Nanobody substitutions against the KH domain of Staphylococcus aureus Era

The target is the type-2 KH domain of Era, a Staphylococcus aureus GTPase involved in ribosome assembly. The site spans a helical face, the strands beside it and nearby loops, and mixes hydrophobic side chains with charged ones.

Target sequence: TSEEIPHAIGVNVDRMVKESEDRVHIEATIYVERDSQKGIVIGKGGKKLKEVGKRARRDIEMLLGSKVYLELWVKVQR

The binder is a nanobody of 121 residues, starting from this sequence: QVQLVESGGGLVQAGGSLRLSCAASGYTSGIIGYGWFRQAPGKEREGVAAMFPSGGLTLYADSVKGRFTISRDKGKNTVYLQMDSLKPEDTATYYCAAVQQIGSDDFRRHWGQGTQVTVSS

Co-folded model of the target and the binder:
């Protein structure tokens, strides 16, 4: 199995728009329980989140057969 | 070799429900994502739902969001599509797909043979 996002308690797709026959735009939010976990998921300079996004985009593209523009946000769930 | 076998299709009245199953067998190591696609006669195949077990991401086509739910049995290499509030426009052949990473830049997409879903008005 693939590597998990640490401390995430859920992921919500906020928006998914098919921009053309071969292009999809996705906005998604990763939820964590506490602010300290948010920092872990984002990583220094946002590097961890960028790596997560790159891997997720690649995986989605491979399954869908379309180019994907993926925007990720991290929020604390109250 | 990965083999995907769909089941659970059939004829159902509008407003009804069906649960599709997709059993993965063979060399399943490296599967990173599962999807359900559908194709009606004369139309292009379209994605319906997808899930990526690592990270918990699920995706749904706008036309089925809130009505269909993709899920997985962690121990059984089986993916499900629960289809509620079915409409005649959901009539199609439904295909299961899986993406397997077999090398750092080497991915393979596998398809099932499909199962027919027919929703009557």
């Amino acid at each position: 199995t693939s590597e998990e996002i640490p401390h995430a308690i859920g992921v919500n797709v906020d928006r998914m728009v098919k921009e053309s026959e071969d292009r999809v735009h996705i906005e998604a939010t990763i939820y964590v329980e506490r602010d300290s976990q948010k920092g872990i998921v984002i990583g220094k300079g946002g590097k961890k989140l960028k790596e997560v996004g790159k891997r997720a985009r690649r995986d989605i593209e491979m399954l869908l057969g379309s180019k994907v523009y993926l925007e990720l946000w991290v929020k604390v769930q109250r | 070799q990965v083999q995907l076998v769909e089941s659970g299709g059939g004829l159902v009245q509008a407003g009804g429900s069906l649960r599709l199953s997709c059993a993965a067998s063979g060399y399943t190591s490296g599967i990173i994502g599962y999807g359900w696609f559908r194709q009606a006669p004369g139309k292009e195949r379209e994605g319906v739902a997808a899930m990526f077990p690592s990270g918990g991401l699920t995706l749904y086509a706008d036309s089925v969001k809130g009505r269909f739910t993709i899920s997985r049995d962690k121990g059984k290499n089986t993916v499900y599509l629960q289809m509620d509030s079915l409409k005649p426009e959901d009539t199609a052949t439904y295909y299961c797909a899986a993406v397997q990473q077999i090398g750092s830049d080497d991915f393979r997409r596998h398809w099932g043979q499909g199962t027919q879903v027919t929703v009557s008005s």

All structures and effects on binding described here come from a prediction model, so they are plausible estimates rather than measurements. Residues are numbered sequentially along each chain, not by an antibody scheme.

The starting interface is mostly hydrophobic. In the binder's CDR2, Phe52 rests on target Asp59, Ile60 and Leu63, Leu57 meets target Ile60, and Leu59 covers target Val13, Met16, Ile26 and Ile60. In CDR3, Val99 lies against target Met62 and Leu63, Phe107 lies against target Arg58 and Met62, and Arg109 hydrogen-bonds to the backbone of that methionine. Ile32 in CDR1 touches target Asp59, and framework Phe37 touches target Leu63. Each round alters the best design so far, called the parent.

Round 1 puts asparagine in place of Ile32 in CDR1 and is predicted to boost binding. Isoleucine only leans on target Asp59, whereas asparagine keeps that contact and adds a hydrogen bond. A polar side chain is probably a better neighbor for the carboxylate. Elsewhere, binder Ser54 gains a hydrogen bond to target Glu4, and binder Asp105 a salt bridge to target Arg58. Asn32 is carried forward.

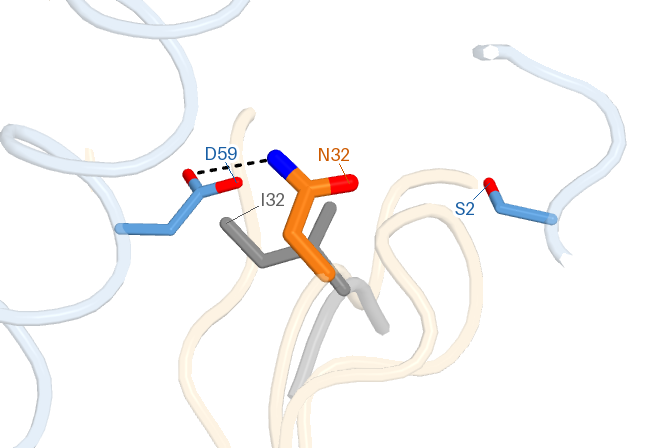
Asparagine (orange) in place of Ile32 (gray), with target Ser2 and Asp59 in blue. The close-ups each come from a single predicted structure, whose polar contacts are dashed; only those that persist from model to model count as bonds in the text.

Round 2 combines proline in place of Ser54, glutamate in place of Thr58, leucine in place of Val99 and lysine in place of Phe107, which together are predicted to diminish binding. In CDR2, proline lacks the serine's hydrogen bond to target Glu4, while position 58 stays peripheral. In CDR3, Leu99 trades target Leu63 for Asp59, and Lys107 forms a salt bridge with that aspartate but gives up the ring's contacts with target Arg58 and Met62. The losses may outweigh the new charge pair, and the parent stays.

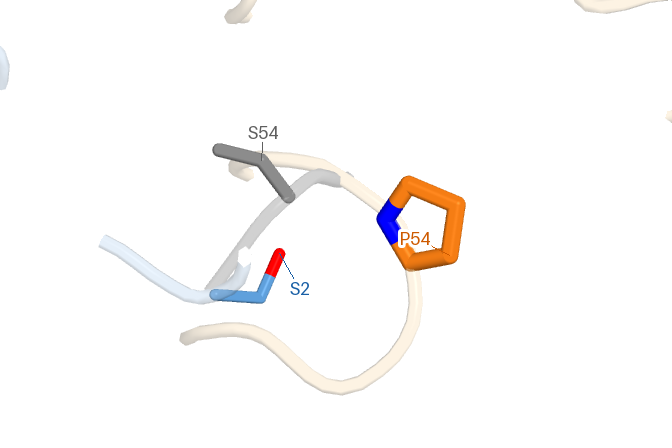
Proline in place of Ser54 near target Ser2, with the parent overlaid on the new pose.

Round 3 introduces phenylalanine in place of Gly35, valine in place of Phe52, leucine in place of Ser54 and tyrosine in place of Ser104. The set is predicted to destabilize the complex greatly. Phe35 in CDR1 presses on the target helix, the smaller Val52 no longer reaches target Ile60 or Leu63, and the binder shifts. Leu54 exchanges target Glu4 for a hydrophobic patch of target Ile5, Val52, Ala56 and Leu72, and Tyr104 in CDR3 hydrogen-bonds to target Glu51. These gains apparently cannot offset the disruption, which also separates binder Asn32 from target Asp59.

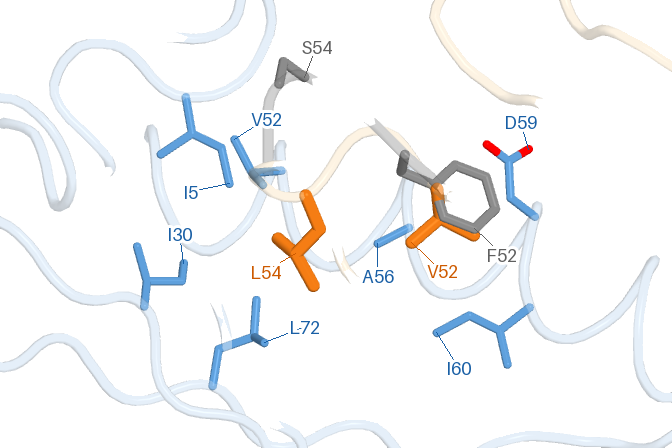
Leucine in place of Ser54 and valine in place of Phe52 near target Ile5, Ala56, Asp59 and Leu72, with the parent overlaid on the new pose.

In round 4, arginine in place of Ser54 is predicted to stabilize the complex. Where serine engages only target Glu4, arginine forms salt bridges with both Glu4 and Asp59, and its backbone hydrogen-bonds to target Ser2, Glu3 and Glu4. The binder's neighboring Pro53 also pairs with the backbone of target Glu3. A long, positive side chain seems well suited to linking the acidic N-terminal loop with the helix. Arg54 joins Asn32 in the parent.

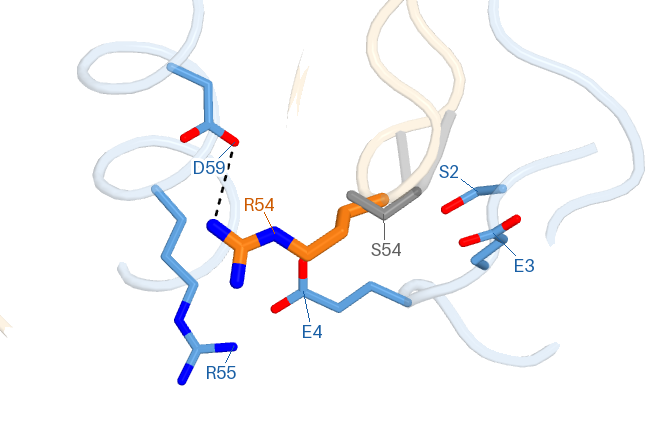
Arginine in place of Ser54, with target Ser2, Glu3, Glu4, Arg55 and Asp59.

Round 5 tries proline in place of Phe107 in CDR3, and predicted binding diminishes. Both side chains touch target Arg58 and Met62, so the local contacts do not explain the result. Proline's rigid backbone may act indirectly, since binder Arg54 loses its salt bridge to target Asp59 and binder Pro53 parts from target Glu3. The parent keeps phenylalanine.

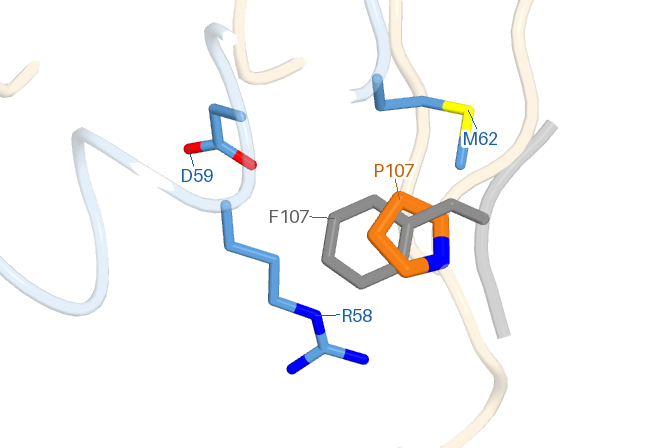
Proline in place of Phe107, with target Arg58, Asp59 and Met62.

Round 6 has serine in place of Phe52, serine in place of Gly56, glutamate in place of Leu59 and tyrosine in place of Phe107, and is predicted to diminish binding sharply. The variant cannot be placed reliably on the target, so its contacts are unknown. In the parent, Phe52 and Leu59 cover hydrophobic parts of the helix and strands. Shrinking one and charging the other is a plausible cause, though neither change is isolated.

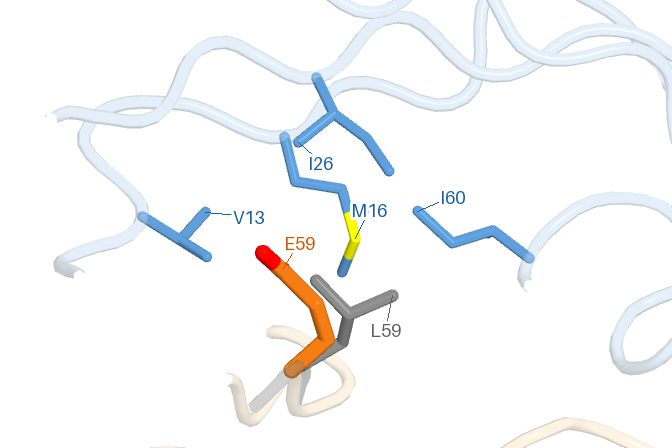
Glutamate in place of Leu59, overlaid on the parent's pose beside target Val13, Met16, Ile26 and Ile60.

Round 7 brings serine in place of Gly35, isoleucine in place of Leu57, and lysine in place of both Ala97 and Arg109. The complex is predicted to be strongly destabilized. Ser35 and Lys97 gain hydrogen bonds to the backbones of target Leu63 and Met62, respectively, and Ile57 keeps the contact with target Val11. Lys109, however, loses the arginine's hold on target Leu63, and the binder moves. The new hydrogen bonds may come at the expense of the overall fit.

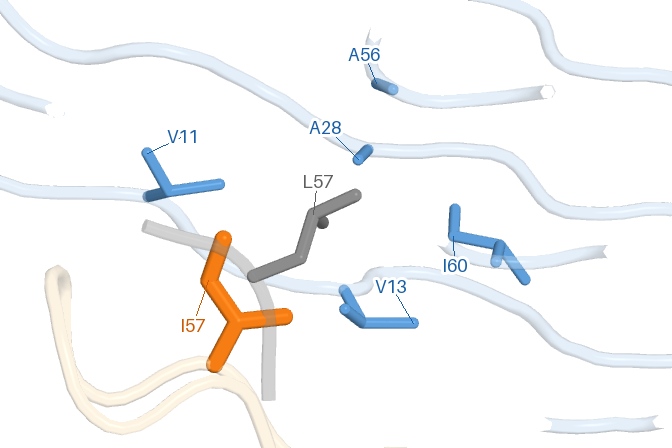
Isoleucine in place of Leu57, with target Val11, Val13, Ala28, Ala56 and Ile60.

In round 8, lysine in place of Phe107, on its own, is predicted to diminish binding greatly. Lysine forms a salt bridge with target Asp59 and still touches target Met62, but loses the contact with target Arg58. CDR2 also loses backbone hydrogen bonds to target Glu3 and Glu4. In this parent, the added charge pair appears a poor exchange for those contacts.

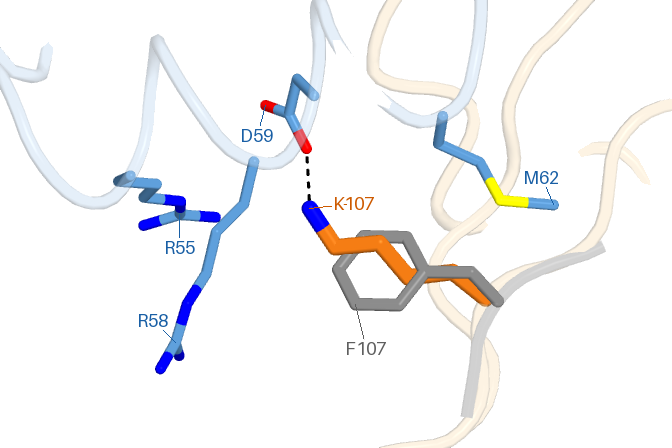
Lysine in place of Phe107, with target Arg55, Arg58, Asp59 and Met62.

Round 9 uses serine in place of Asn32, leucine in place of Gly35, proline in place of Arg54 and phenylalanine in place of Leu57, a combination predicted to destabilize the complex severely. No trustworthy bound arrangement emerges. Proline cannot supply the arginine's salt bridges to target Glu4 and Asp59, and Leu35 may crowd target Leu63, but the effects cannot be separated.

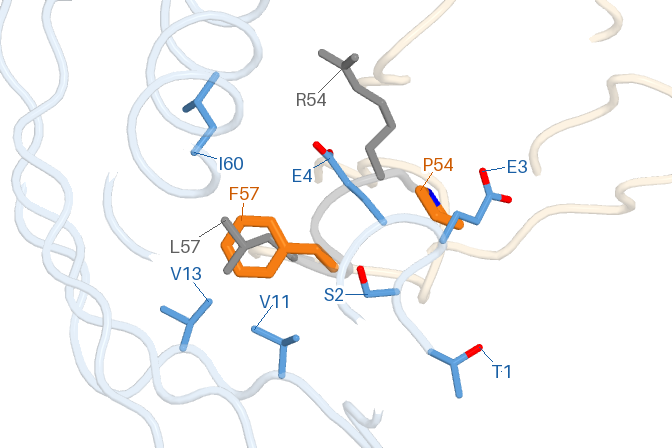
Proline in place of Arg54 and phenylalanine in place of Leu57, overlaid on the parent's pose near target Glu3, Glu4, Val11 and Ile60.

Round 10 puts threonine in place of Asn32, histidine in place of Pro53, methionine in place of Gly55 and lysine in place of Phe107. Together they are predicted to boost binding. Thr32 preserves the hydrogen bond to target Asp59, and His53 the backbone pairing with target Glu3. Where glycine hardly reaches the target, Met55 in CDR2 settles among target Ile5, Ile30, Ala56 and Leu72, a hydrophobic pocket that should suit its flexible, nonpolar chain. Lys107 again pairs with target Asp59, this time keeping contact with both Arg58 and Met62, though that does not show that lysine itself helps. All four substitutions pass into the parent alongside Arg54.

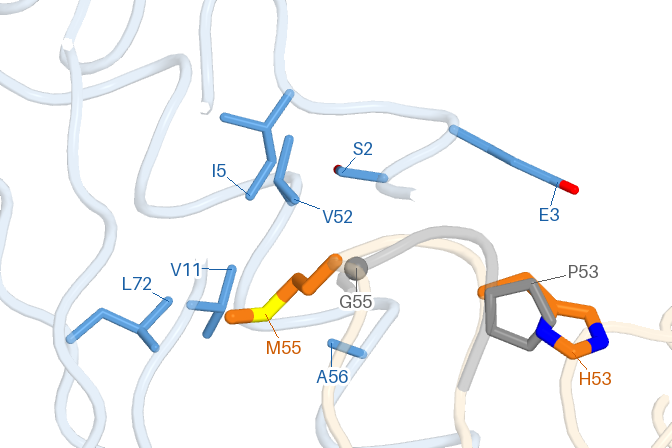
Methionine in place of Gly55 and histidine in place of Pro53, with target Glu3, Ile5, Val52, Ala56 and Leu72.

Round 11, with valine in place of Phe52, glycine in place of Met55, tryptophan in place of Leu57 and isoleucine in place of Arg109, is predicted to diminish binding markedly. Val52 loses target Ile60 and Leu63, Gly55 vacates the pocket, and Ile109 cannot make the arginine's hydrogen bonds to the backbones of target Met62 and Leu63. Trp57 spreads over target Val11, Ala28, Ala56, Ile60, Leu70 and Leu72, but even this broad contact apparently fails to compensate.

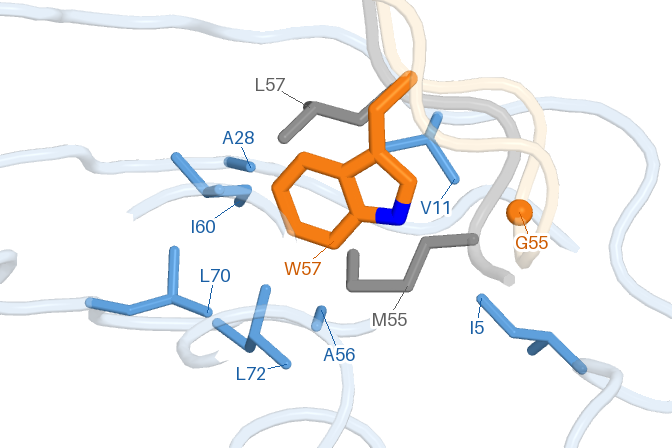
Tryptophan in place of Leu57 and glycine in place of Met55, with target Ile5, Val11, Ala28, Ile60, Leu70 and Leu72.

Round 12 sets aspartate in place of both Thr32 and Gly35, glutamine in place of Lys107 and isoleucine in place of Arg109. A large destabilization of the complex is predicted, and the binder's position becomes too uncertain to read contacts from. Judging from the parent, Asp32 would face the like-charged target Asp59, and Asp35 the nonpolar target Leu63. The CDR3 substitutions would remove a salt bridge and the hydrogen bonds to the end of the helix.

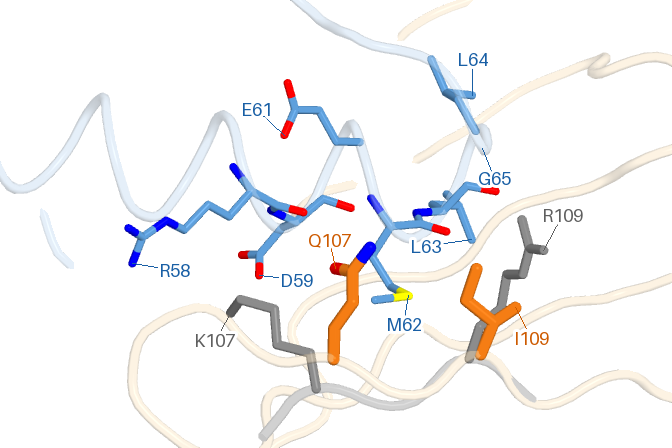
Glutamine in place of Lys107 and isoleucine in place of Arg109, overlaid on the parent's pose near target Arg58, Asp59, Met62 and Leu63.

Round 13 has tyrosine in place of Arg54, leucine in place of Met55, histidine in place of Gly56 and arginine in place of Lys107, and predicted binding is about the same. Tyr54 gives up the salt bridges but lies against target Glu4, Ile5, Val52 and Arg55, and pairs with the backbone of Ile5. Leu55 fills the same pocket as methionine, His56 meets target Glu4, and Arg107 keeps the salt bridge to target Asp59. Gains and losses seem to balance, and the parent is retained.

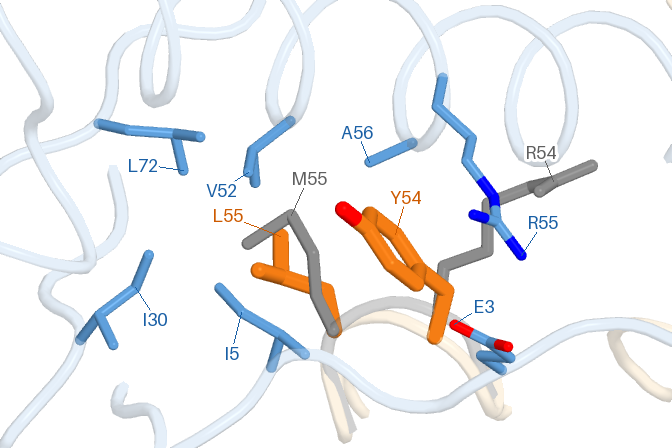
Tyrosine in place of Arg54 and leucine in place of Met55, with target Ile5, Ile30, Val52, Arg55 and Leu72.

In round 14, tyrosine in place of Thr58 in CDR2 leaves the predicted stability of the complex essentially unchanged. Either residue only grazes target Val13, which probably explains the tolerance. Binder Arg54 switches a salt bridge from target Glu4 to Glu3, and binder His53 lets go of Glu3, at no evident net cost. Threonine stays.

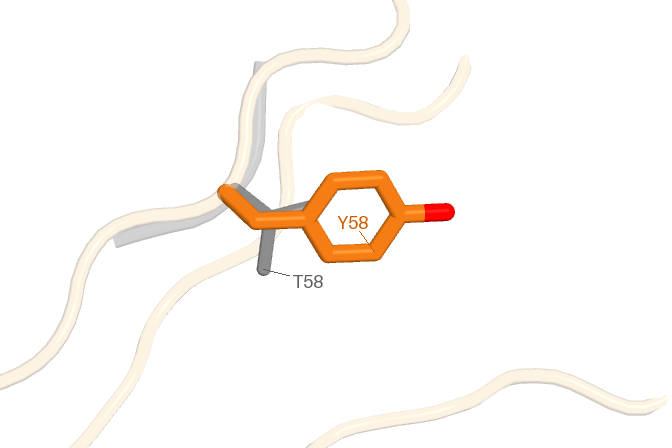
Tyrosine in place of Thr58, with no target residue near enough to draw.

Round 15 puts tyrosine in place of Gly35 in CDR1 and is predicted to diminish binding drastically. The model finds no convincing way to seat this variant. Glycine lies just within reach of target Leu63, so a bulky ring probably has no room without displacing the helix or neighboring binder side chains.

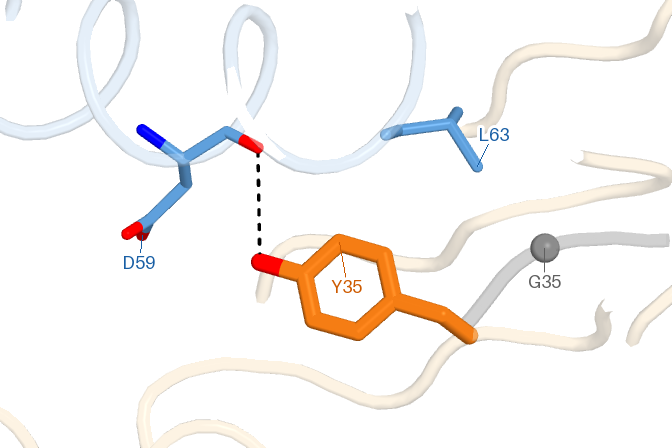
Tyrosine in place of Gly35, with target Asp59 and Leu63.

Glutamine in place of Tyr34, in round 16, is predicted to have little effect on binding. This CDR1 position makes only glancing contact with target Leu63 before and after, so the ring appears to add little to the interface. The substitution is not kept.

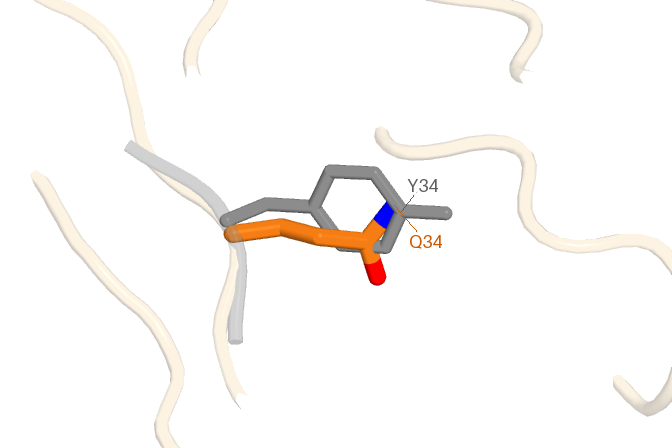
Glutamine in place of Tyr34, with no target residue close enough to show.

Round 17 restores glycine in place of Met55, which is predicted to destabilize the complex greatly. The packing against target Ile5, Ile30, Ala56 and Leu72 disappears, and binder His53 and Arg54 lose backbone hydrogen bonds to target Glu3 and Ser2, respectively. This single substitution shows how much the modelled complex depends on Met55, and suggests that filling the pocket also steadies the adjoining part of CDR2.

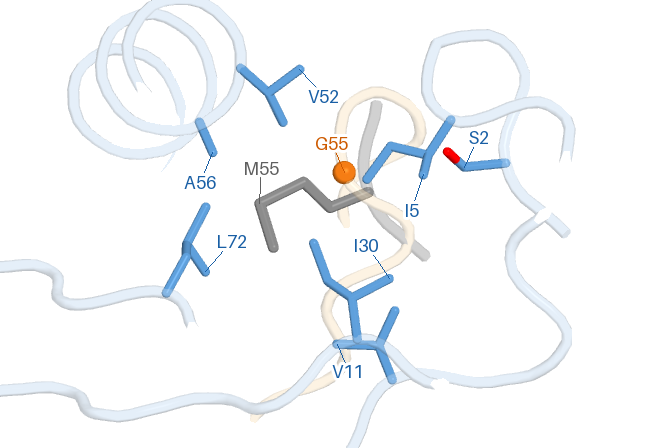
Glycine in place of Met55, with target Ile5, Ile30, Val52, Ala56 and Leu72.

The best design is the one from round 10, which is predicted to bind far better than the start. It differs from the start at Thr32, His53, Arg54, Met55 and Lys107, and its interface is modelled with confidence.

Final sequence: QVQLVESGGGLVQAGGSLRLSCAASGYTSGITGYGWFRQAPGKEREGVAAMFHRMGLTLYADSVKGRFTISRDKGKNTVYLQMDSLKPEDTATYYCAAVQQIGSDDKRRHWGQGTQVTVSS

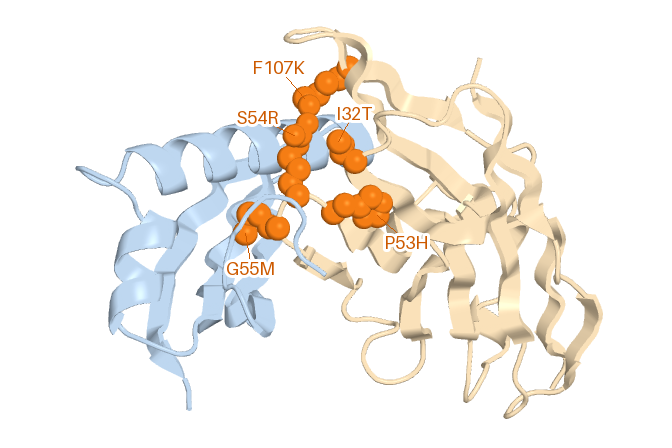
The whole final complex, with the target in pale blue, the binder in pale orange and the side chains that differ from the start as orange spheres.

Against this target, the predictions favor a hydrophobic CDR2 anchor with polar contacts around it. Binder position 55 needs a nonpolar side chain in the pocket of target Ile5, Ile30, Ala56 and Leu72, either methionine or, seen only with other substitutions, leucine. The acidic target Glu4 and Asp59 favor arginine over serine at binder position 54, although tyrosine is tolerated in combination. Target Asp59 also favors a neutral hydrogen-bond donor, such as asparagine or threonine, at binder position 32. Position 107 depends on context: the best designs keep it against target Arg58 and Met62, yet proline or lysine introduced alone is predicted to diminish binding.

The predictions also favor keeping binder Phe52, Leu57 and Leu59 on the hydrophobic helix and strand surface, and Arg109 on the backbone at the helix end, though these change only in groups. Binder positions 34 and 58 each tolerate the single substitution tried. The things to avoid are emptying the pocket, probably placing acidic residues against target Asp59 or the hydrophobic strands, and replacing binder Gly35. Every variant with a side chain at that position is predicted to bind far more weakly, and tyrosine has that effect alone.